# Mutating a nanobody against a CinA domain

Our target was a CinA C-terminal domain-containing protein from Pseudomonadota, and the sequence may cover just one domain. The site was a largely acidic patch of helix, strand and loop, with some exposed hydrophobic side chains.

The target sequence: MQSVEQVVSFLEKYQLSLVTAESCTGGMMASLLAGVPGCGAVLDRGYVAYSPEAKQQCLGVDPGTIARYGLTSEEVAREMALGALDNSEANVALANTGLAEAEGEMDGLVCFACAMLMDGEPWVVSEHLRFDGERNQVREAAARHGLLQLPYYYERLRQAVAAKLPIEAAGG

The starting nanobody: EVQLVESGGGLVQAGGSLRLSCAASGSIASFRLVGWYRQAPGKQRVVVASIKRNGRAYYSNSVKGRFTISRDNAKNTVYLQMNSLKPEDTAVYYCWLFRGVKSQYWGQGTQVTVSS

The predicted pose of the binder on its target:
């Protein structure tokens, strides 16, 4: 199992500067990183945006996306990540939006997204998971999951870019 | 919802300059990235330049130092100043506005031809 220290080392190794955008985790992803000595080299800034208005104003989330897909959706998480990337000097963004406590099937559902600009073009990956437990257990598990998944999200992003390289390299 | 019209293309001798314009039918202020792609005959469309809302620009290596992208949110227009043009810059140039994966728009393209 990876640790948050290993995530910091990963970010340093690949010269990544991270911005976070959090809803239900309330800044906990940024806080976990800040707890590691030397994090100032890899953490640019963090956003905490609970309300739909905050997501729109701070992160540029489209109200139409919220209306169509709901606040707890991969579509909103992707726009949160893109917005954080746009509003910062970071080269990678990690976002979550979720329901740490809700009725029924939505209880513990958290959506994650990771975005990068690669050669001036945006790339985004996303997922969703349901976490068991009481409200704060879900928040803590979601924050750790998002951070510990960064190397996997980065690899998915690199694979998406590389899948296009053979065609573009062959043509020029 | 948003329509884009490119202009400023044409035939130019090597070493010359052109300024491409892309007029949007609506506000561009909300778009995270605006940019220009180009497609040479028989090749895939590739990014030439893009610019964030905060003014930070990216240029492909083949055009860096020669091309300058800008955005004018008041006029809802994106520009590409192309200097020191080379025959290999010959392509159809497309304006691109990006707000999100499902909220992006492309122009119809404008031909740029650079003769030797």
């Amino acid at each position: 199992m990876q640790s948050v220290e290993q995530v910091v080392s990963f970010l340093e190794k690949y010269q990544l500067s991270l911005v976070t955008a959090e809803s239900c985790t309330g800044g906990m992803m940024a806080s976990l990183l800040a707890g590691v000595p030397g994090c100032g080299a890899v953490l640019d800034r963090g956003y905490v945006a609970y309300s739909p208005e905050a997501k729109q104003q701070c992160l540029g989330v489209d109200p139409g996306t919220i209306a169509r897909y709901g606040l707890t959706s991969e579509e909103v998480a992707r726009e949160m990540a893109l917005g954080a990337l746009d509003n910062s000097e970071a080269n990678v963004a990690l976002a979550n939006t979720g329901l740490a406590e809700a009725e029924g099937e939505m209880d513990g559902l958290v959506c994650f997204a990771c975005a990068m600009l690669m050669d001036g073009e945006p790339w985004v990956v996303s997922e969703h998971l349901r976490f068991d437990g009481e409200r704060n257990q879900v928040r803590e598990a979601a924050a750790r999951h998002g951070l510990l998944q960064l190397p996997y999200y980065y690899e998915r992003l690199r694979q998406a870019v590389a899948a296009k390289l053979p065609i573009e390299a062959a043509g020029g | 919802e948003v329509q884009l019209v490119e202009s400023g293309g044409g035939l130019v001798q090597a070493g010359g300059s052109l300024r491409l314009s892309c007029a949007a039918s609506g506000s561009i202020a909300s778009f995270r990235l605006v940019g220009w792609y180009r497609q040479a005959p028989g090749k895939q469309r590739v990014v030439v330049a893009s610019i964030k809302r905060n003014g930070r620009a990216y240029y492909s290596n083949s055009v860096k130092g020669r091309f300058t992208i800008s955005r004018d949110n008041a006029k809802n227009t994106v520009y590409l100043q192309m200097n020191s043009l080379k025959p290999e810059d010959t392509a159809v140039y497309y304006c691109w506005l990006f707000r999100g994966v499902k909220s992006q728009y492309w122009g119809q393209g404008t031909q740029v031809t650079v003769s030797s």

Residues were numbered sequentially along each chain, without an antibody numbering scheme. All structures and binding effects here were model predictions, and experiments might tell a different story. Each variant was built on, and compared with, the best design so far, which we called the parent. Mutations were always in the binder.

## N54Y and S103T

We began with N54 in CDR2 and S103 in CDR3, which only brushed target D86 and D62, respectively. Mutating the pair was predicted to impair binding severely. Y54 grazed target D86, N87 and E89, while T103 stayed near D62. Such faint contacts did not explain the result.

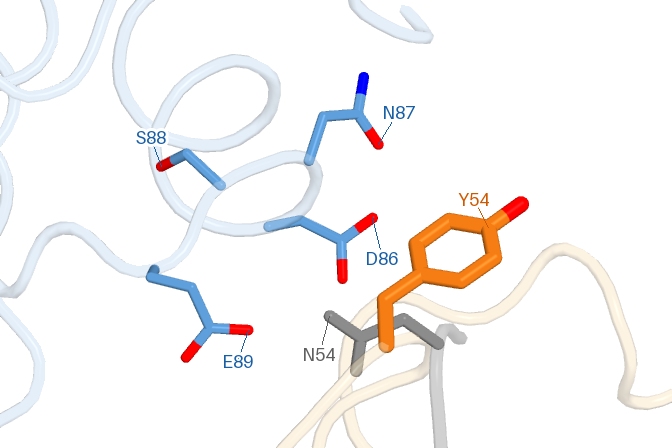
N54Y beside target D86, N87, S88 and E89, with the old side chain in gray, the new one in orange and target residues in blue. Only one of the repeated predictions is pictured each time, with dashes for its possible hydrogen bonds; the text counts only contacts that most of the models share.

## R53W and W96Y

R53 in CDR2 formed a salt bridge with target D86, and W96 in CDR3 rested on target P122. This variant was far less likely to bind, by the model. It could not be placed reliably, perhaps because a charge pair and a broad ring were removed together.

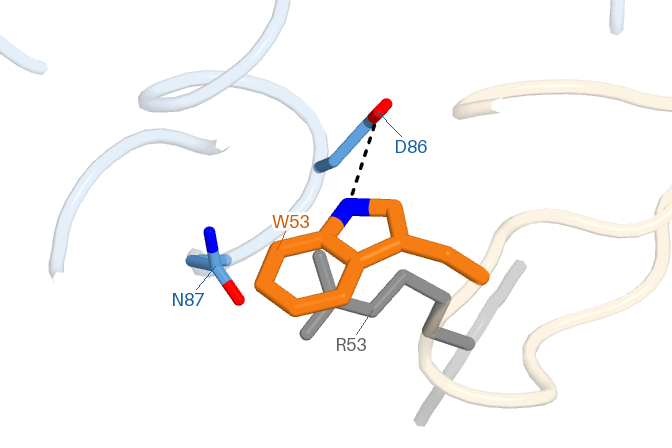
R53W with target D86 and N87.

## L33F and R56K

L33 in CDR1 touched target P122, while R56 in CDR2 paired with target E89. The result was a predicted gain, and this variant became the parent. F33 reached target L85, D86 and L117 as well as P122, suggesting that the ring covered this largely hydrophobic spot more fully. K56 kept the salt bridge and added a hydrogen bond to the E89 backbone, so either mutation could have helped.

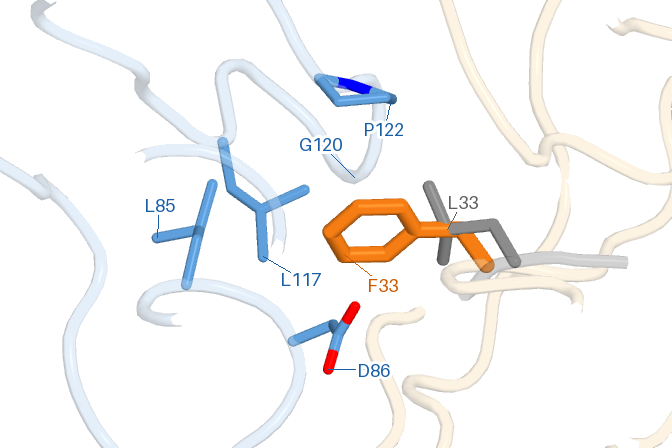
L33F among target L85, D86, L117, G120 and P122.

## R32H and Y58M

R32 in CDR1 was busy: it hydrogen-bonded to the target backbone at L59, G60 and E79, lay against L82, and formed a salt bridge with D86. Y58 in CDR2 covered target D119 and G120. We got a variant expected to be a weaker binder. H32 kept only the L59 backbone bond and traded the salt bridge for a hydrogen bond, while M58 lost D119. Either change might have loosened the fit.

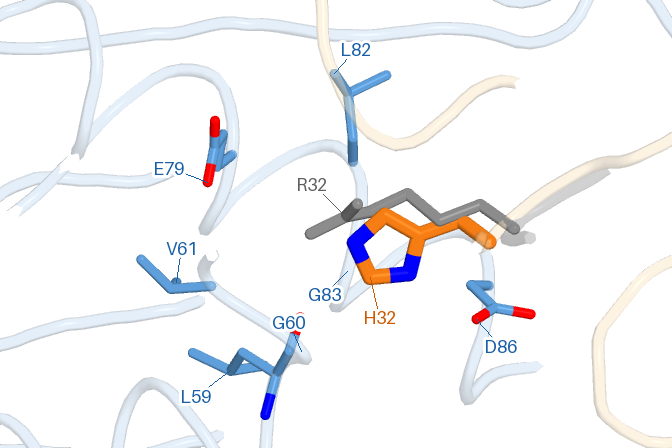
R32H with target residues including L59, G60, L82 and D86.

## F33N, N54K and F98M

Here F33 lay against target L85, D86, L117 and P122, and N54 bonded to the target S88 backbone. F98 in CDR3 contacted target L82, P122 and I167. The three mutations brought a large predicted loss. No dependable complex emerged, plausibly because two aromatic rings had left the hydrophobic middle of the site.

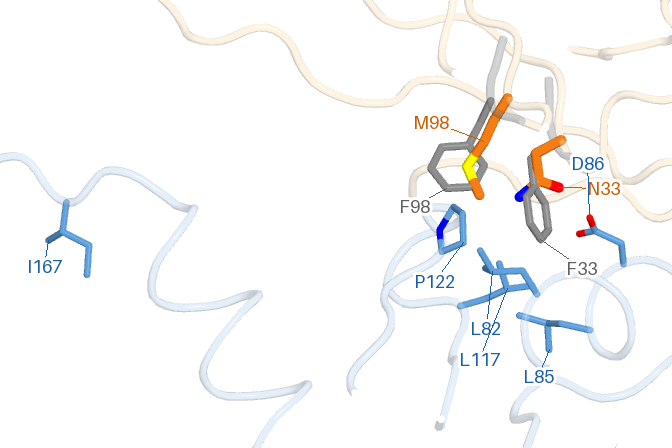
F33N and F98M near target L82, L85, L117 and P122.

## N54G and V101I

N54 had its bond to the target S88 backbone, and V101 in CDR3 leaned on target E168. Predicted binding was essentially unchanged, so we kept the parent. G54 made a backbone-to-backbone hydrogen bond with target D86, I101 touched target V124, and binder K56 lost its salt bridge. These exchanges may have balanced out.

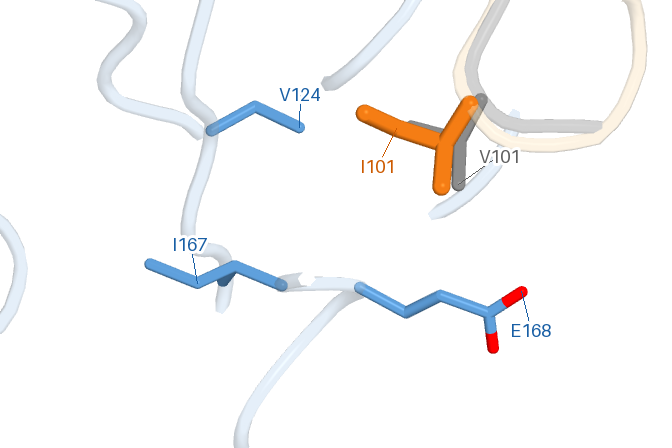
V101I with target V124, I167 and E168.

## R32F, F33L and K52R

R32 held its polar network, and F33 spanned target L85 to P122. K52 in CDR2 bonded to the target backbone at L85, S88 and A90. By the model, this variant was about as likely to bind as the parent, which stayed. F32 moved onto target L85, D86 and L117, possibly making up for the smaller L33. R52 preserved all three backbone bonds, as another long, positive side chain might.

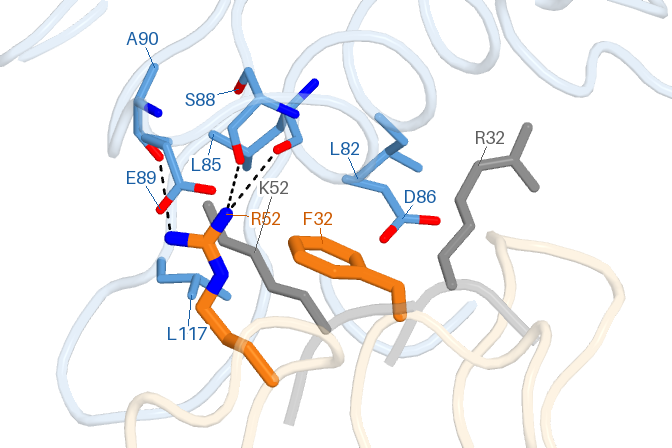
R32F and K52R with target residues including L85, D86, S88 and L117.

## K52Q and Y58H

K52 supplied those same backbone bonds, and Y58 sat over target D119 and G120. Binding was predicted to suffer badly. Q52 hydrogen-bonded only to target D86, and H58 shifted to target L117 and G120. Backbone carbonyls suit a positive hydrogen-bond donor, so losing lysine was a plausible cause, though Y58H could have contributed.

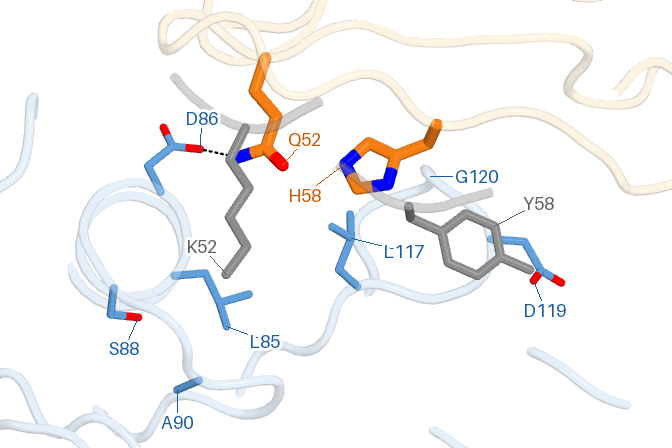
K52Q and Y58H with target residues including L85, D86, S88, D119 and G120.

## R32T and W96Y

R32 stretched from target L59 to D86, while W96 lay on target P122. The variant was expected to be a much weaker binder. T32 reached only D86, and Y96 touched target I167 in place of P122. Both smaller side chains apparently left useful surface uncovered.

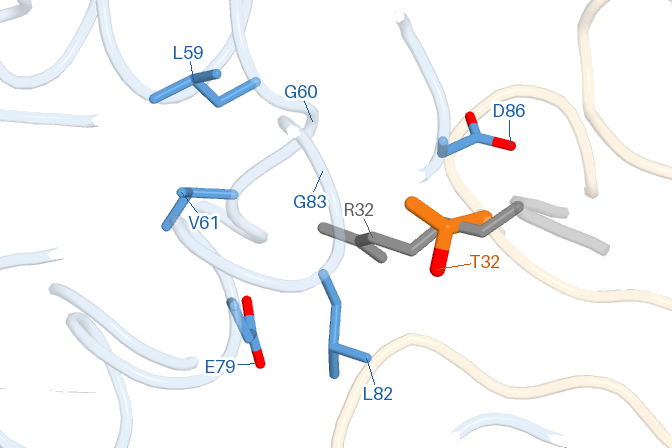
R32T with target residues including L59, G60, L82 and D86.

## R32K and Y58R

Again we started from R32, with its backbone bonds and salt bridge, and Y58, on target D119 and G120. The model predicted a steep loss. K32 kept only the target G60 backbone bond and no salt bridge, while R58 touched just G120. Positive charge alone did not seem enough at position 32, although the two effects could not be separated.

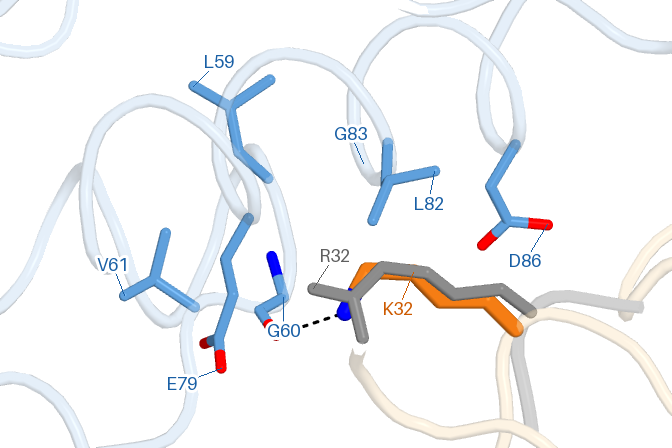
R32K with target residues including G60, E79, L82 and D86.

## F33L, R53N and F98W

F33 and F98 shared target P122, and R53 paired with target D86. This combination was much less likely to bind, by the model. The nanobody shifted, L33 made only glancing contacts, N53 made no lasting ones, and W98 kept target L82 and P122 but lost I167. Since L33 had been tolerated alongside F32, its effect probably depended on its neighbors.

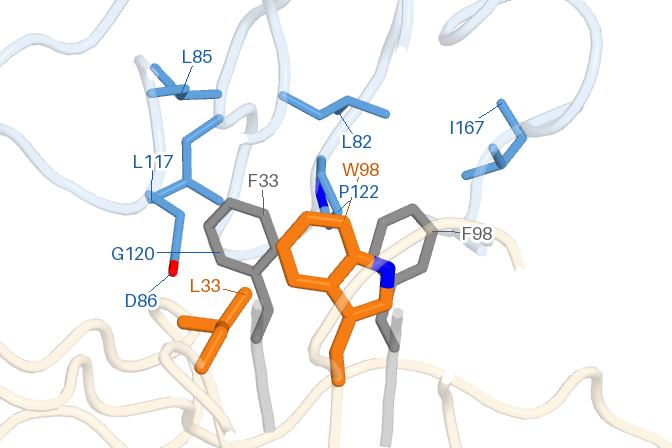
F33L and F98W near target L82, L85, L117 and P122.

## R32F and R99K

R32 still bonded to the target backbone and D86, whereas R99 in CDR3 had no stable partner. These mutations were predicted to improve binding, and both were carried forward. F32 lay across target G60, L82, G83 and D86. K99 bonded to the target G60 backbone and touched D62. A flat ring may have suited the surface left open by the glycines, with lysine taking over one of the old arginine's bonds.

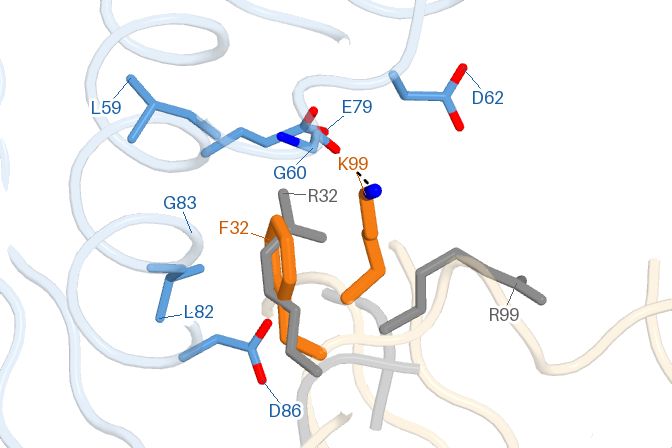
R32F and R99K with target residues including G60, D62, L82, G83 and D86.

## N54S, G100D and K102D

N54 now only skimmed target D86 and S88. In CDR3, G100 grazed target L82 and K102 had no regular contact. The variant was expected to be a stronger binder and became the new parent. S54 hydrogen-bonded to both the backbone and side chain of target D86. D100 and D102 each formed a salt bridge with target R78, and binder K99 gained one with target D62. These additions seemingly outweighed having the new aspartates near target E79 and E75, but no single mutation could be credited.

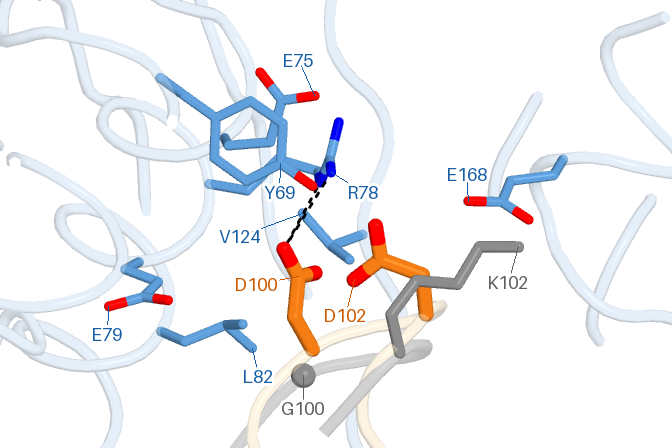
G100D and K102D with target residues including E75, R78, E79 and L82.

## F32I and D100S

F32 covered target G60, E79, L82, G83 and D86, while D100 paired with target R78. Replacing them gave a large predicted loss. I32 retained only L82 and D86, and S100 merely touched E79. Reduced coverage and the missing salt bridge were both likely costs.

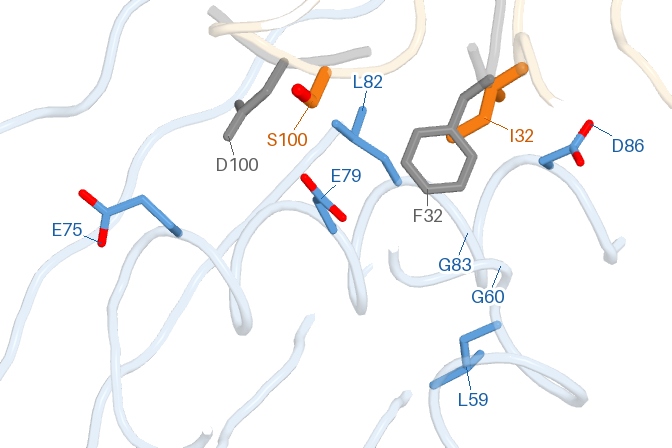
F32I and D100S with target residues including G60, E79, L82 and D86.

## S30R, K52Y and D102E

S30 in CDR1 brushed target D62, K52 bonded to the target backbone at L85 and S88, and D102 paired with target R78. Together, the mutations were predicted to impair binding greatly. R30 and E102 behaved much like their predecessors. Y52 lay against target D86 and L117 without the backbone bonds, and binder K56 lost its salt bridge, which made position 52 the leading suspect.

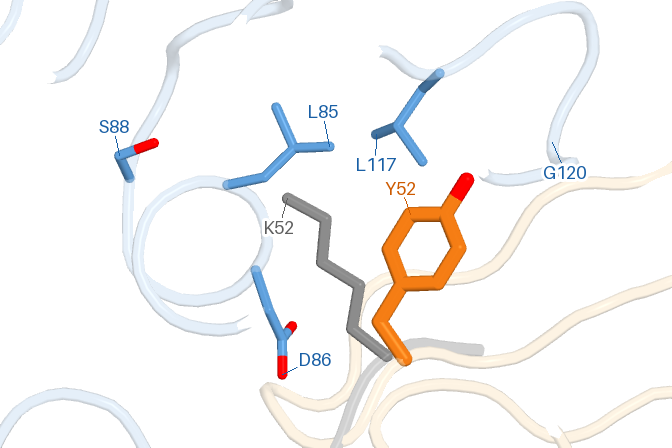
K52Y with target L85, D86, S88, L117 and G120.

## F33W and S50N

In this parent, F33 contacted target L117 and P122, and S50 in CDR2 bonded to the target G120 backbone. The model saw no real change in binding, and the parent stood. W33 added target L82, L85 and D86, while N50 kept the bond. There was apparently room for a bigger ring, but the extra contact brought no evident benefit.

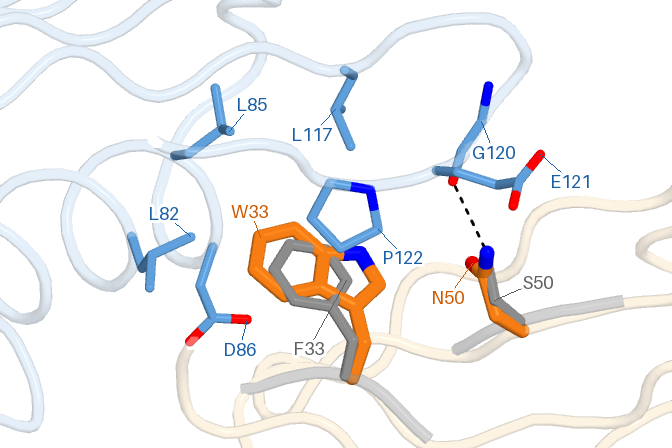
F33W and S50N with target residues including L85, L117, G120 and P122.

## S30K and W96F

S30 sat at the edge near target D62, and W96 rested on target P122. We were left with a variant expected to bind far more weakly. K30 still only brushed D62, F96 had no steady partner, and binder D100 lost its salt bridge with target R78. The smaller ring may have unsettled CDR3.

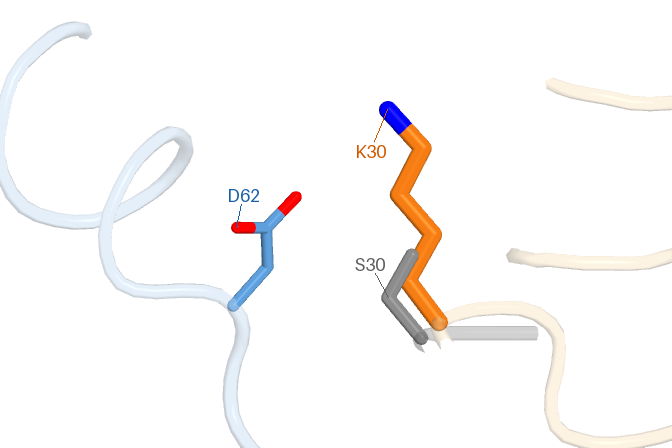
S30K beside target D62.

## Y58D and V101D

Y58 covered target D119 and G120, while V101 lightly touched target R78 and V124. Binding became far less likely, by the model. No trustworthy arrangement was found. Placing an aspartate beside target D119 could have added repulsion to the loss of the ring.

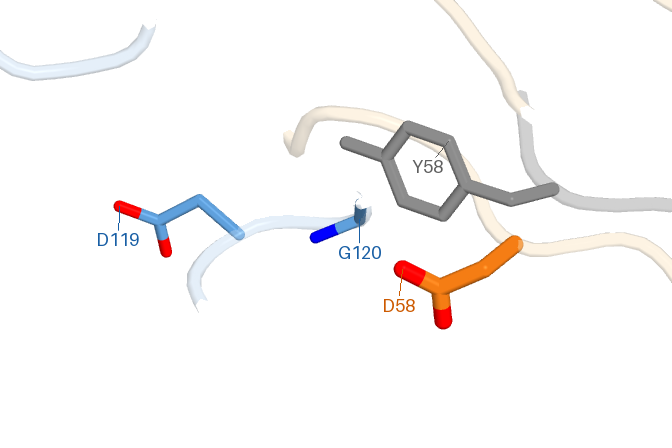
Y58D with target D119 and G120.

## What this target wants from a binder

The best design came from the N54S, G100D and K102D variant and also carried R32F, L33F, R56K and R99K. It had a confidently modelled interface and was expected to be a much stronger binder than the starting nanobody.

Its sequence: EVQLVESGGGLVQAGGSLRLSCAASGSIASFFFVGWYRQAPGKQRVVVASIKRSGKAYYSNSVKGRFTISRDNAKNTVYLQMNSLKPEDTAVYYCWLFKDVDSQYWGQGTQVTVSS

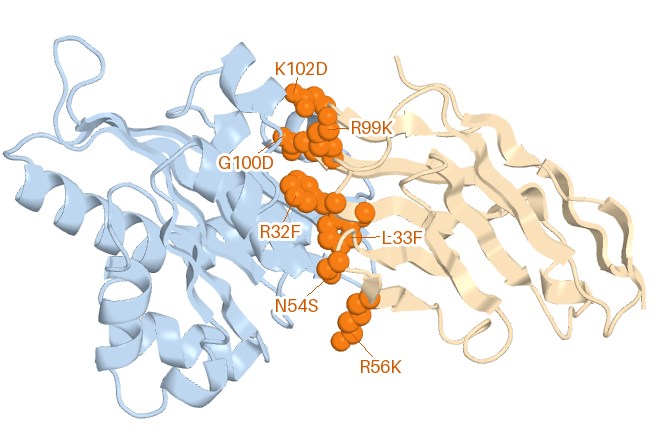
The whole final complex, with the target in pale blue, the binder in pale orange and side chains that differ from the start as orange spheres.

The predictions favored an aromatic center: binder F32 across target G60, L82 and G83, F33 or a tryptophan on target L117 and P122, and W96 and F98 also meeting P122. Binder Y58 covered target D119 and G120. Framework Y37 and V47 met target E121 but were never varied.

Around that center, they favored matched polar groups. Binder position 52 suited lysine or arginine for the target backbone at L85 and S88, while R53 and a small S54 engaged target D86. Binder K56 and K99 paired with target E89 and D62. Although the site was mostly acidic, target R78 was well met by aspartates at binder positions 100 and 102.

The predictions argued against small or branched residues at binder position 32, an uncharged residue at 52, and replacing R53, Y58, W96 or F98. Because every variant combined mutations, these preferences remained inferences from recurring patterns.